# A minibinder for the antibiotic biosynthesis monooxygenase of Epibacterium ulvae

Target sequence: MTSAPDIRIFLTGYIDIPETLYATVMAALPTHVALTRAERGCLTFEVSEDNAVSGRLRVFEIFKDQTAFDAHQLRTQQSQWYQITREIPRHFQTAVGHPPETR

Starting binder sequence: SESEAERRFRELEERLYEIFDAEDREALERFLEKVREALERKRRGELTVEEVRRLFRELMRLQNKLPHPEYAEFFAEVYAFIAVLLMDK

A model of the two together, with the target as the first chain:
């Protein structure tokens, strides 16, 4: 039996939530987290607020393959989460088989 | 008589005991006590934005540790409750 290459998609990054949107974004966050975790190909979806930068929401995501990641992106683009956060720049990086090393 | 915020908070406490295993429950009990204290501080005009942000940070950590689907609705209710504390009223 031979080992297969690791084809998981890793995403890390952050968004900086403007003060005026903070309450609205935080109220929408748990639904986005729950729906993402319910996706068949989602292996990990974690969010945290940066200890050093106020308003910075960090994310760490793992999907089983590119197809799962693409499906997640499509669902997200059609979600209330996207509508609430569409004006907020994303500082995201992806990698295959391992977490991204830099921003 | 009981305010709407107080009623909703008691409902969260009741749901905690209905949904969570005893081991998972303890951390959330301690967290909900902090939320109760924040509600009291808001009534006195003493709650700050930074205190609410600290509550969200702790809640996010708890949610990351407790990813079970049956807990998702409870977390959504707690996030919504805390978000109201941040709004001008």
């Amino acid at each position: 039996m031979t080992s297969a290459p690791d084809i998981r998609i890793f995403l890390t990054g952050y968004i900086d939530i403007p003060e005026t949107l903070y309450a609205t974004v935080m109220a929408a966050l748990p639904t986005h987290v729950a729906l993402t975790r319910a996706e068949r190909g989602c292996l990990t979806f974690e969010v945290s607020e940066d200890n050093a930068v106020s308003g910075r929401l960090r994310v760490f995501e793992i999907f089983k393959d590119q197809t799962a990641f693409d499906a997640h992106q499509l669902r997200t683009q059609q979600s209330q989460w996207y509508q609430i956060t569409r004006e907020i720049p994303r500082h995201f990086q992806t990698a295959v088989g391992h977490p991204p090393e830099t921003r | 008589s009981e305010s709407e915020a107080e009623r909703r908070f008691r409902e969260l406490e009741e749901r905690l005991y209905e949904i969570f295993d005893a081991e998972d429950r303890e951390a959330l009990e301690r967290f909900l006590e902090k939320v109760r204290e924040a509600l009291e501080r808001k009534r006195r005009g003493e709650l700050t934005v930074e205190e609410v942000r600290r509550l969200f940070r702790e809640l996010m950590r708890l949610q990351n540790k407790l990813p079970h689907p049956e807990y998702a609705e409870f977390f959504a209710e707690v996030y919504a409750f805390i978000a109201v504390l941040l709004m001008d009223k």

All structures and binding effects described here are computed predictions, not measurements.

## The binder face opposite target Y22, M26 and P30

Trial 1 combines R53L and R57N in binder helix 3, and predicted affinity decreases sharply. In the starting design, R53 lies against target Y22 and hydrogen-bonds to target S54, while R57 meets target E49. The variant cannot be placed reliably on the target. The long, charged arginines may suit this polar patch, but their separate contributions are unresolved. The starting sequence remains the working design.

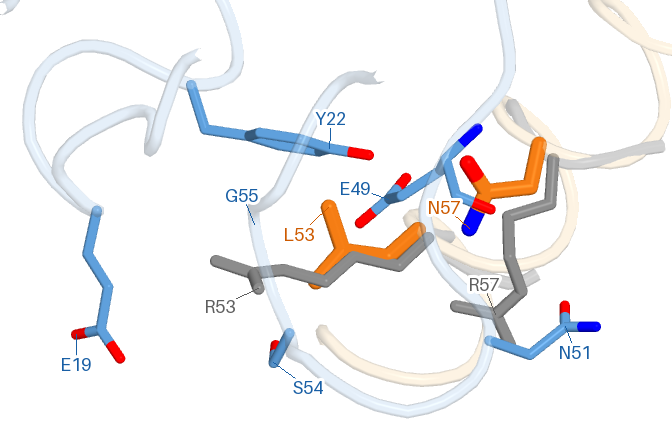
R53L and R57N on the earlier pose near target Y22, E49 and S54, with old side chains gray, new ones orange and target residues blue. Here and below, any dashes link polar atoms that lie close in one sampled model; the discussion ignores those that don't recur across predictions.

Trial 2 makes Y79F in helix 4, and the variant is more likely to bind, by the model. Both rings rest on target M26 and P30, and binder A83 gains a contact with target A23. Removing the hydroxyl probably suits this nonpolar stretch of target helix. Y79F enters the working design.

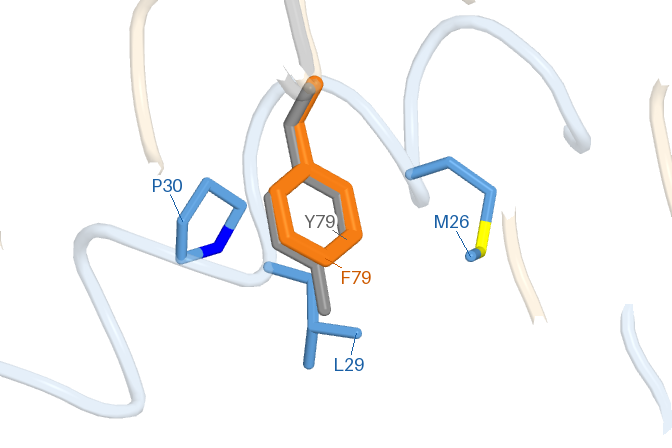
Y79F beside target M26, L29 and P30.

Trial 3, F79L, greatly decreases predicted affinity. Phenylalanine covers target M26 and P30, whereas leucine yields no dependable binding arrangement. Since both are hydrophobic, the ring's size or flat shape seems to matter. F79 stays.

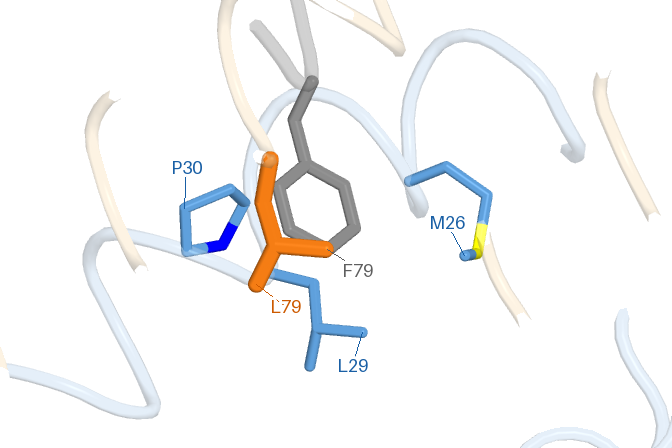
F79L with target M26, L29 and P30.

In trial 4, F56Y in helix 3 makes the design less likely to bind, by the model. Tyrosine keeps the contacts with target Y22 and M26, and binder F79 gains target L29, but binder A83 and M87 both lose target A23. Accommodating the hydroxyl may shift the neighboring helix. F56 is retained.

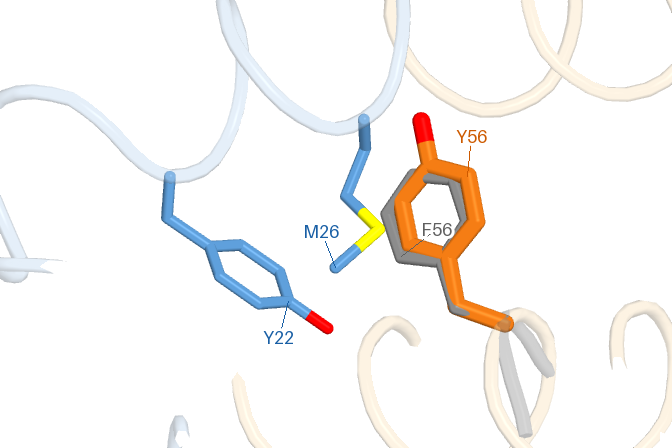
F56Y beside target Y22 and M26.

Trial 5 pairs R53G with A83L, and predicted affinity falls steeply. Beforehand, R53 contacts target Y22 and S54 and forms a salt bridge with target E49, while A83 in helix 4 sits against target A23. No reliable complex emerges afterward. Glycine may weaken helix 3, or leucine may crowd a close fit. Neither is kept.

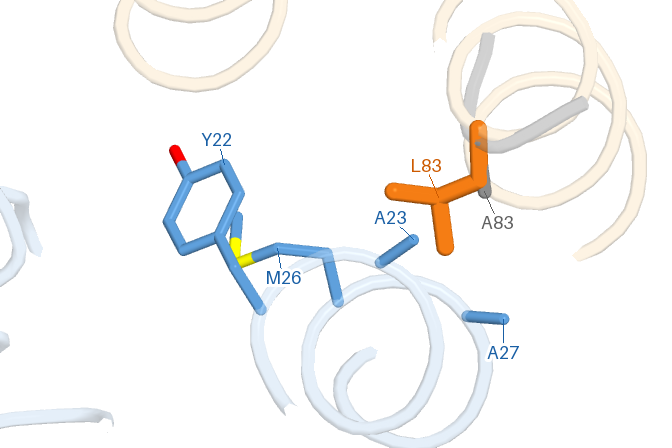
A83L on the earlier pose near target Y22, A23, M26 and A27.

## The binder loop and helix 4

Trial 6 introduces P67K in the loop between helices 3 and 4, and predicted affinity increases greatly. Proline contacts only target R37. Lysine keeps that contact and also reaches target E46, on a strand, to form a salt bridge. This pairing plausibly outweighs the nearby positive charge of target R37. P67K is carried forward.

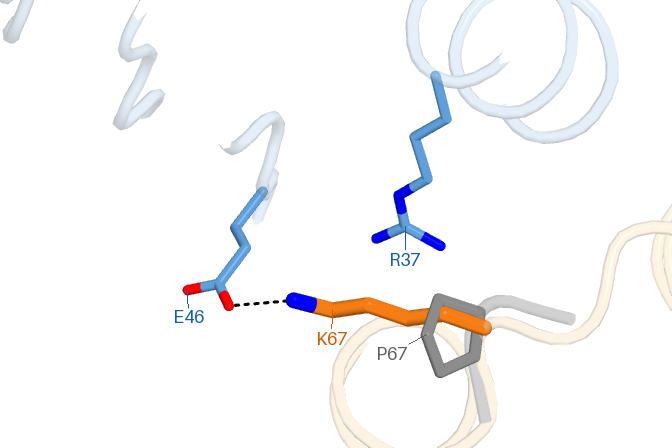
P67K with target R37 and E46.

With F79I in trial 7, the design is far less likely to bind, by the model. In place of the ring's packing against target M26 and P30, there is no trustworthy pose. As with leucine, a branched aliphatic side chain appears to be a poor substitute, and F79 remains.

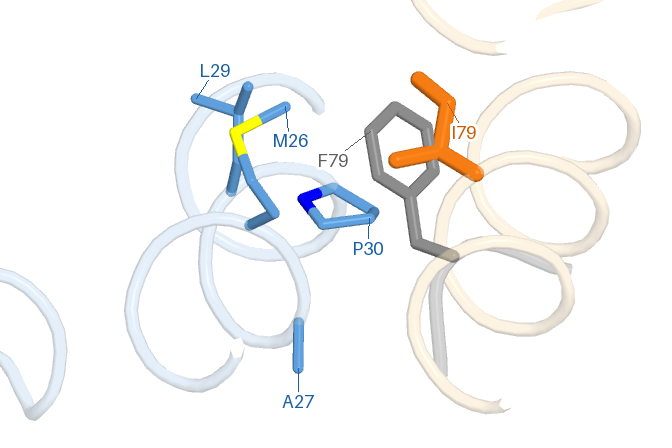
F79I near target M26, A27, L29 and P30.

Trial 8, L86A near the end of helix 4, leaves predicted affinity essentially unchanged. Leucine lies against target Y22 and A23, while alanine only grazes the latter. This packing apparently contributes little. The working design keeps L86.

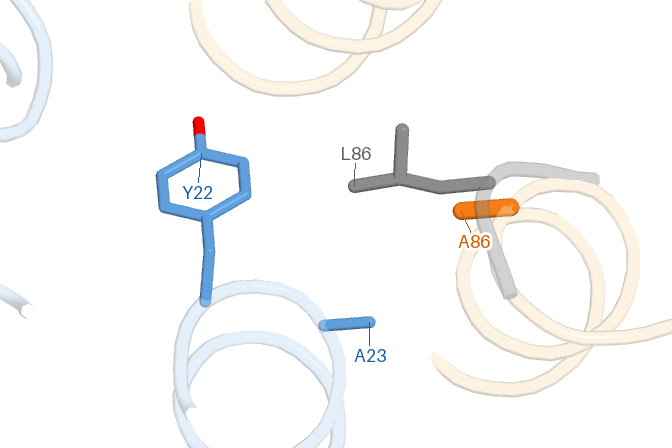
L86A beside target Y22 and A23.

Trial 9 makes the adjacent mutation M87R, and predicted affinity holds about level. Arginine preserves the contact with target A23 and adds a hydrogen bond to target T24. Competition from water may limit the value of that bond. The mutation is not adopted.

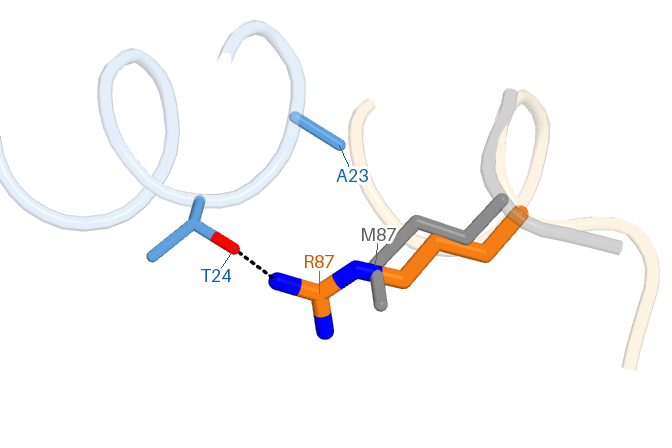
M87R with target A23 and T24.

## Binder helix 3 near target R37

Trial 10 tests N64T, which strongly decreases predicted affinity. Asparagine hydrogen-bonds to target R37 and to the backbone of target V47, bridging a helix and a strand, and also touches target E46. Threonine keeps only this last contact, probably because its shorter side chain cannot span the two hydrogen-bond partners. N64 stays.

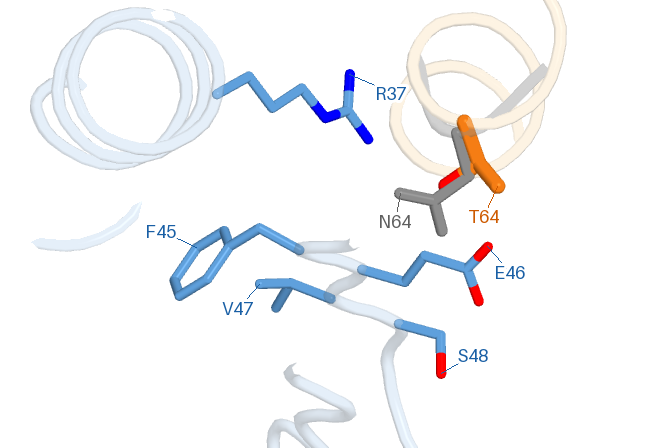
N64T near target R37, E46 and V47.

Trial 11 combines Q63D and N64R, leaving the design much less likely to bind, by the model. Position 63 trades a contact with target V33 and a backbone hydrogen bond to target R37 for a salt bridge with that arginine. R64 lies along target E46 and S48 without either of asparagine's hydrogen bonds, and binder K67 loses its packing against target R37. The new charge pair seems insufficient to offset these losses, and both mutations are dropped.

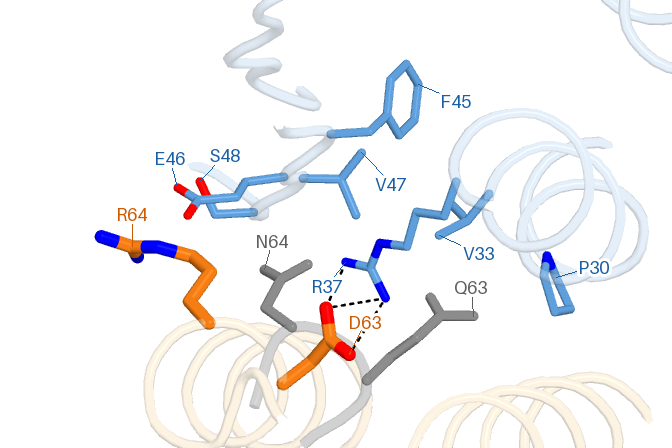
Q63D and N64R with target V33, R37, E46, V47 and S48.

## Around target P30

In trial 12, V49A and A76I together increase predicted affinity. Binder position 49, in helix 3, has no persistent target contact in either form. In helix 4, A76 touches target P30, and the larger isoleucine also reaches target T31. The added packing is a plausible cause, although neither mutation is tested alone. Both join the working design.

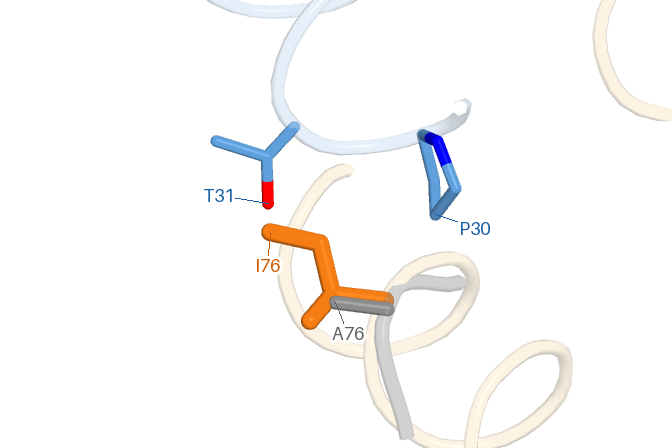
A76I beside target P30 and T31.

Trial 13 brings F75Y and F79S into helix 4, and predicted affinity drops substantially. Either ring at position 75 merely brushes target P30. S79 contacts target A27 and P30 and hydrogen-bonds to the former's backbone, but gives up target M26 and L29. Binder Q63 gains contacts with target P30, while binder R53, N64 and A83 each lose an interaction. Removing the F79 ring may unsettle the wider interface, though F75Y could contribute. The pair is discarded.

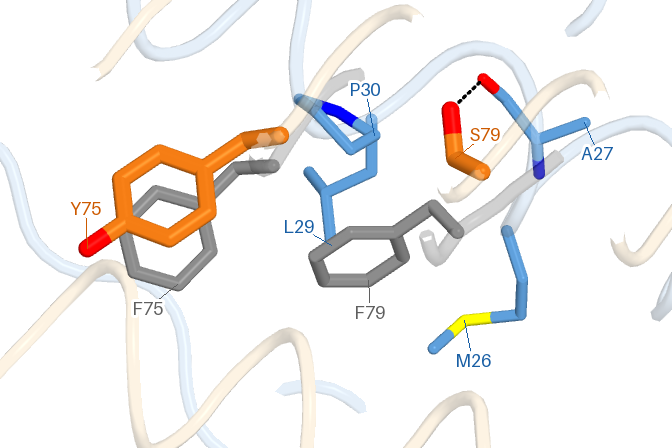
F75Y and F79S near target M26, A27, L29 and P30.

Trial 14 substitutes F75K and F79N, and by the model this variant is far less likely to bind. The original F75 only skims target P30, while F79 covers target M26, L29 and P30. The new contacts are too uncertain to describe, but polar side chains presumably match this nonpolar surface poorly. Both phenylalanines remain.

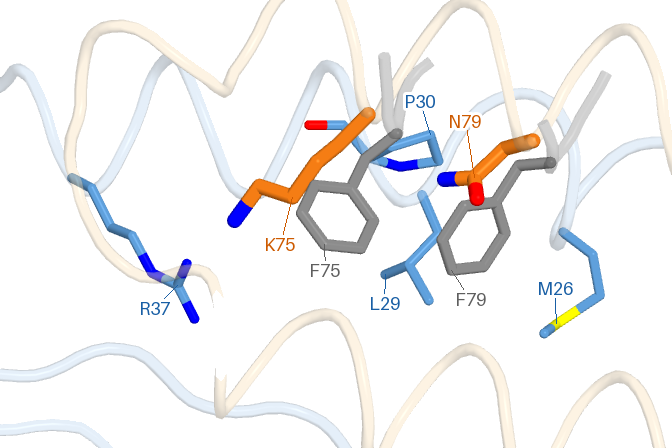
F75K and F79N on the earlier pose near target M26, L29, P30 and R37.

## Along binder helix 3

Trial 15, R53N, has little effect on predicted affinity. Arginine's packing against target Y22 and hydrogen bond to target S54 give way to glancing contacts with target Y22 and E49, and binder M87 loses target Y22. Arginine therefore seems dispensable here, so the losses in trials 1 and 5 may reflect the accompanying mutations or the particular replacements, leucine and glycine. The working design retains R53.

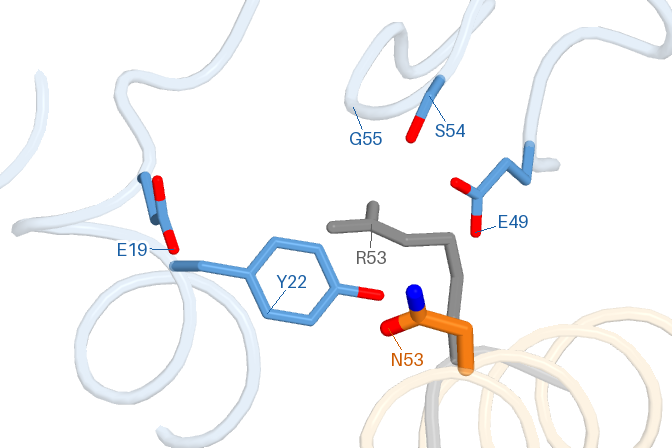
R53N with target Y22, E49 and S54.

Trial 16 pairs Q63D with N64S, and predicted affinity decreases sharply. D63 again forms a salt bridge with target R37 in place of glutamine's contacts. S64 hydrogen-bonds to target E46 instead of target R37 and V47. Binder K67 and F79 also lose packing against target E46 and L29, respectively. The result fits a need for asparagine's specific bonds, without isolating it. Neither mutation is kept.

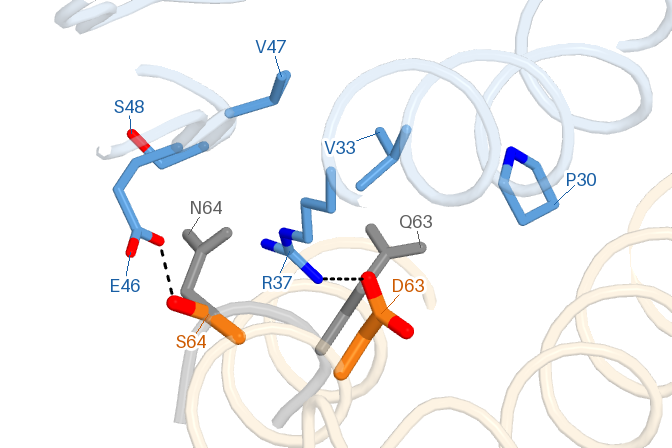
Q63D and N64S near target V33, R37, E46 and V47.

N64Y, in trial 17, makes binding much less likely, by the model. Tyrosine touches target E46 but makes neither of asparagine's hydrogen bonds. Binder Q63 gains target P30, while binder K67 no longer packs against target R37 or E46, suggesting that the bulky ring also disturbs the loop. N64 is retained.

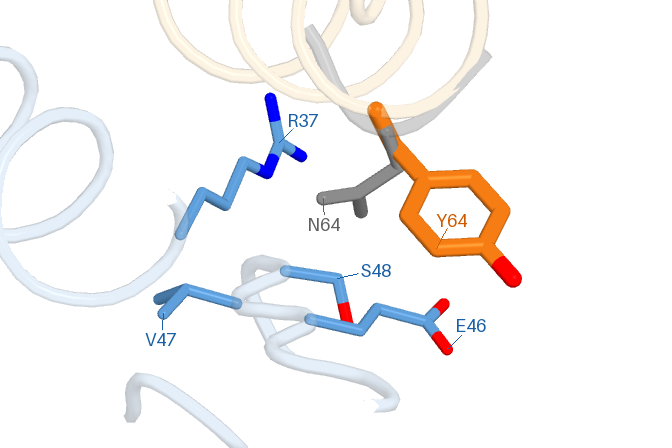
N64Y beside target R37, E46, V47 and S48.

Trial 18 makes M60Q, and predicted affinity decreases. Methionine nestles between the target's helical M26 and L29 and its strand residues V47, S48, E49 and L57. Glutamine contacts only target S48 and, through a hydrogen bond, the backbone of target E49. Binder F79 also loses target L29. The polar bond apparently cannot repay the lost hydrophobic packing, and M60 stays.

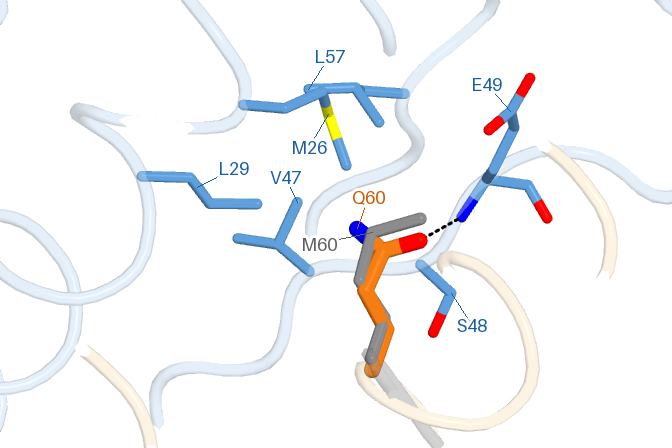
M60Q among target M26, L29, V47, S48, E49 and L57.

## The whole interface

The best design carries V49A, P67K, A76I and Y79F, and its predicted affinity is far higher than that of the starting design.

Final binder sequence: SESEAERRFRELEERLYEIFDAEDREALERFLEKVREALERKRRGELTAEEVRRLFRELMRLQNKLKHPEYAEFFIEVFAFIAVLLMDK

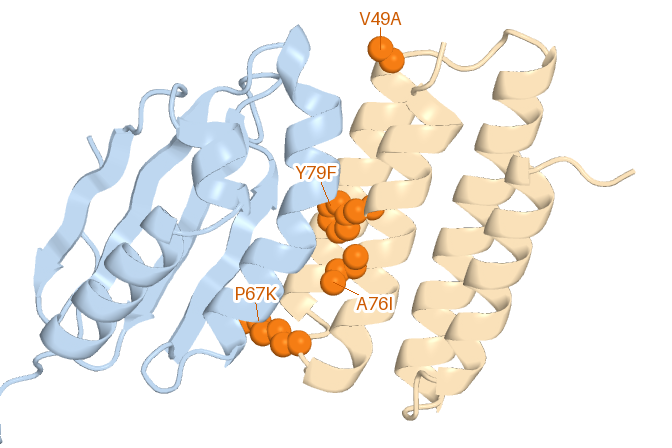
The final complex, with the target pale blue, the binder pale orange and side chains that differ from the start as orange spheres.

The predictions favor a hydrophobic binder face against the target helix running through Y22, M26, L29 and P30. Binder position 79 does best with phenylalanine: tyrosine is less favorable, and every variant lacking the ring fares far worse. Phenylalanine is also preferred to tyrosine at 56, and flexible, nonpolar methionine to glutamine at 60. Isoleucine at 76 extends this face, though its benefit is seen only together with V49A.

Beside that face, the predictions favor specific polar partners: asparagine at binder position 64 to link target R37 with the target V47 backbone, and lysine at 67 to pair with target E46. Binder positions 53, 86 and 87 are more permissive, accepting asparagine, alanine and arginine, respectively. The changes to avoid, by the model, are removing the F79 ring, adding polarity to the hydrophobic center and replacing N64, even when a new hydrogen bond or salt bridge appears in exchange.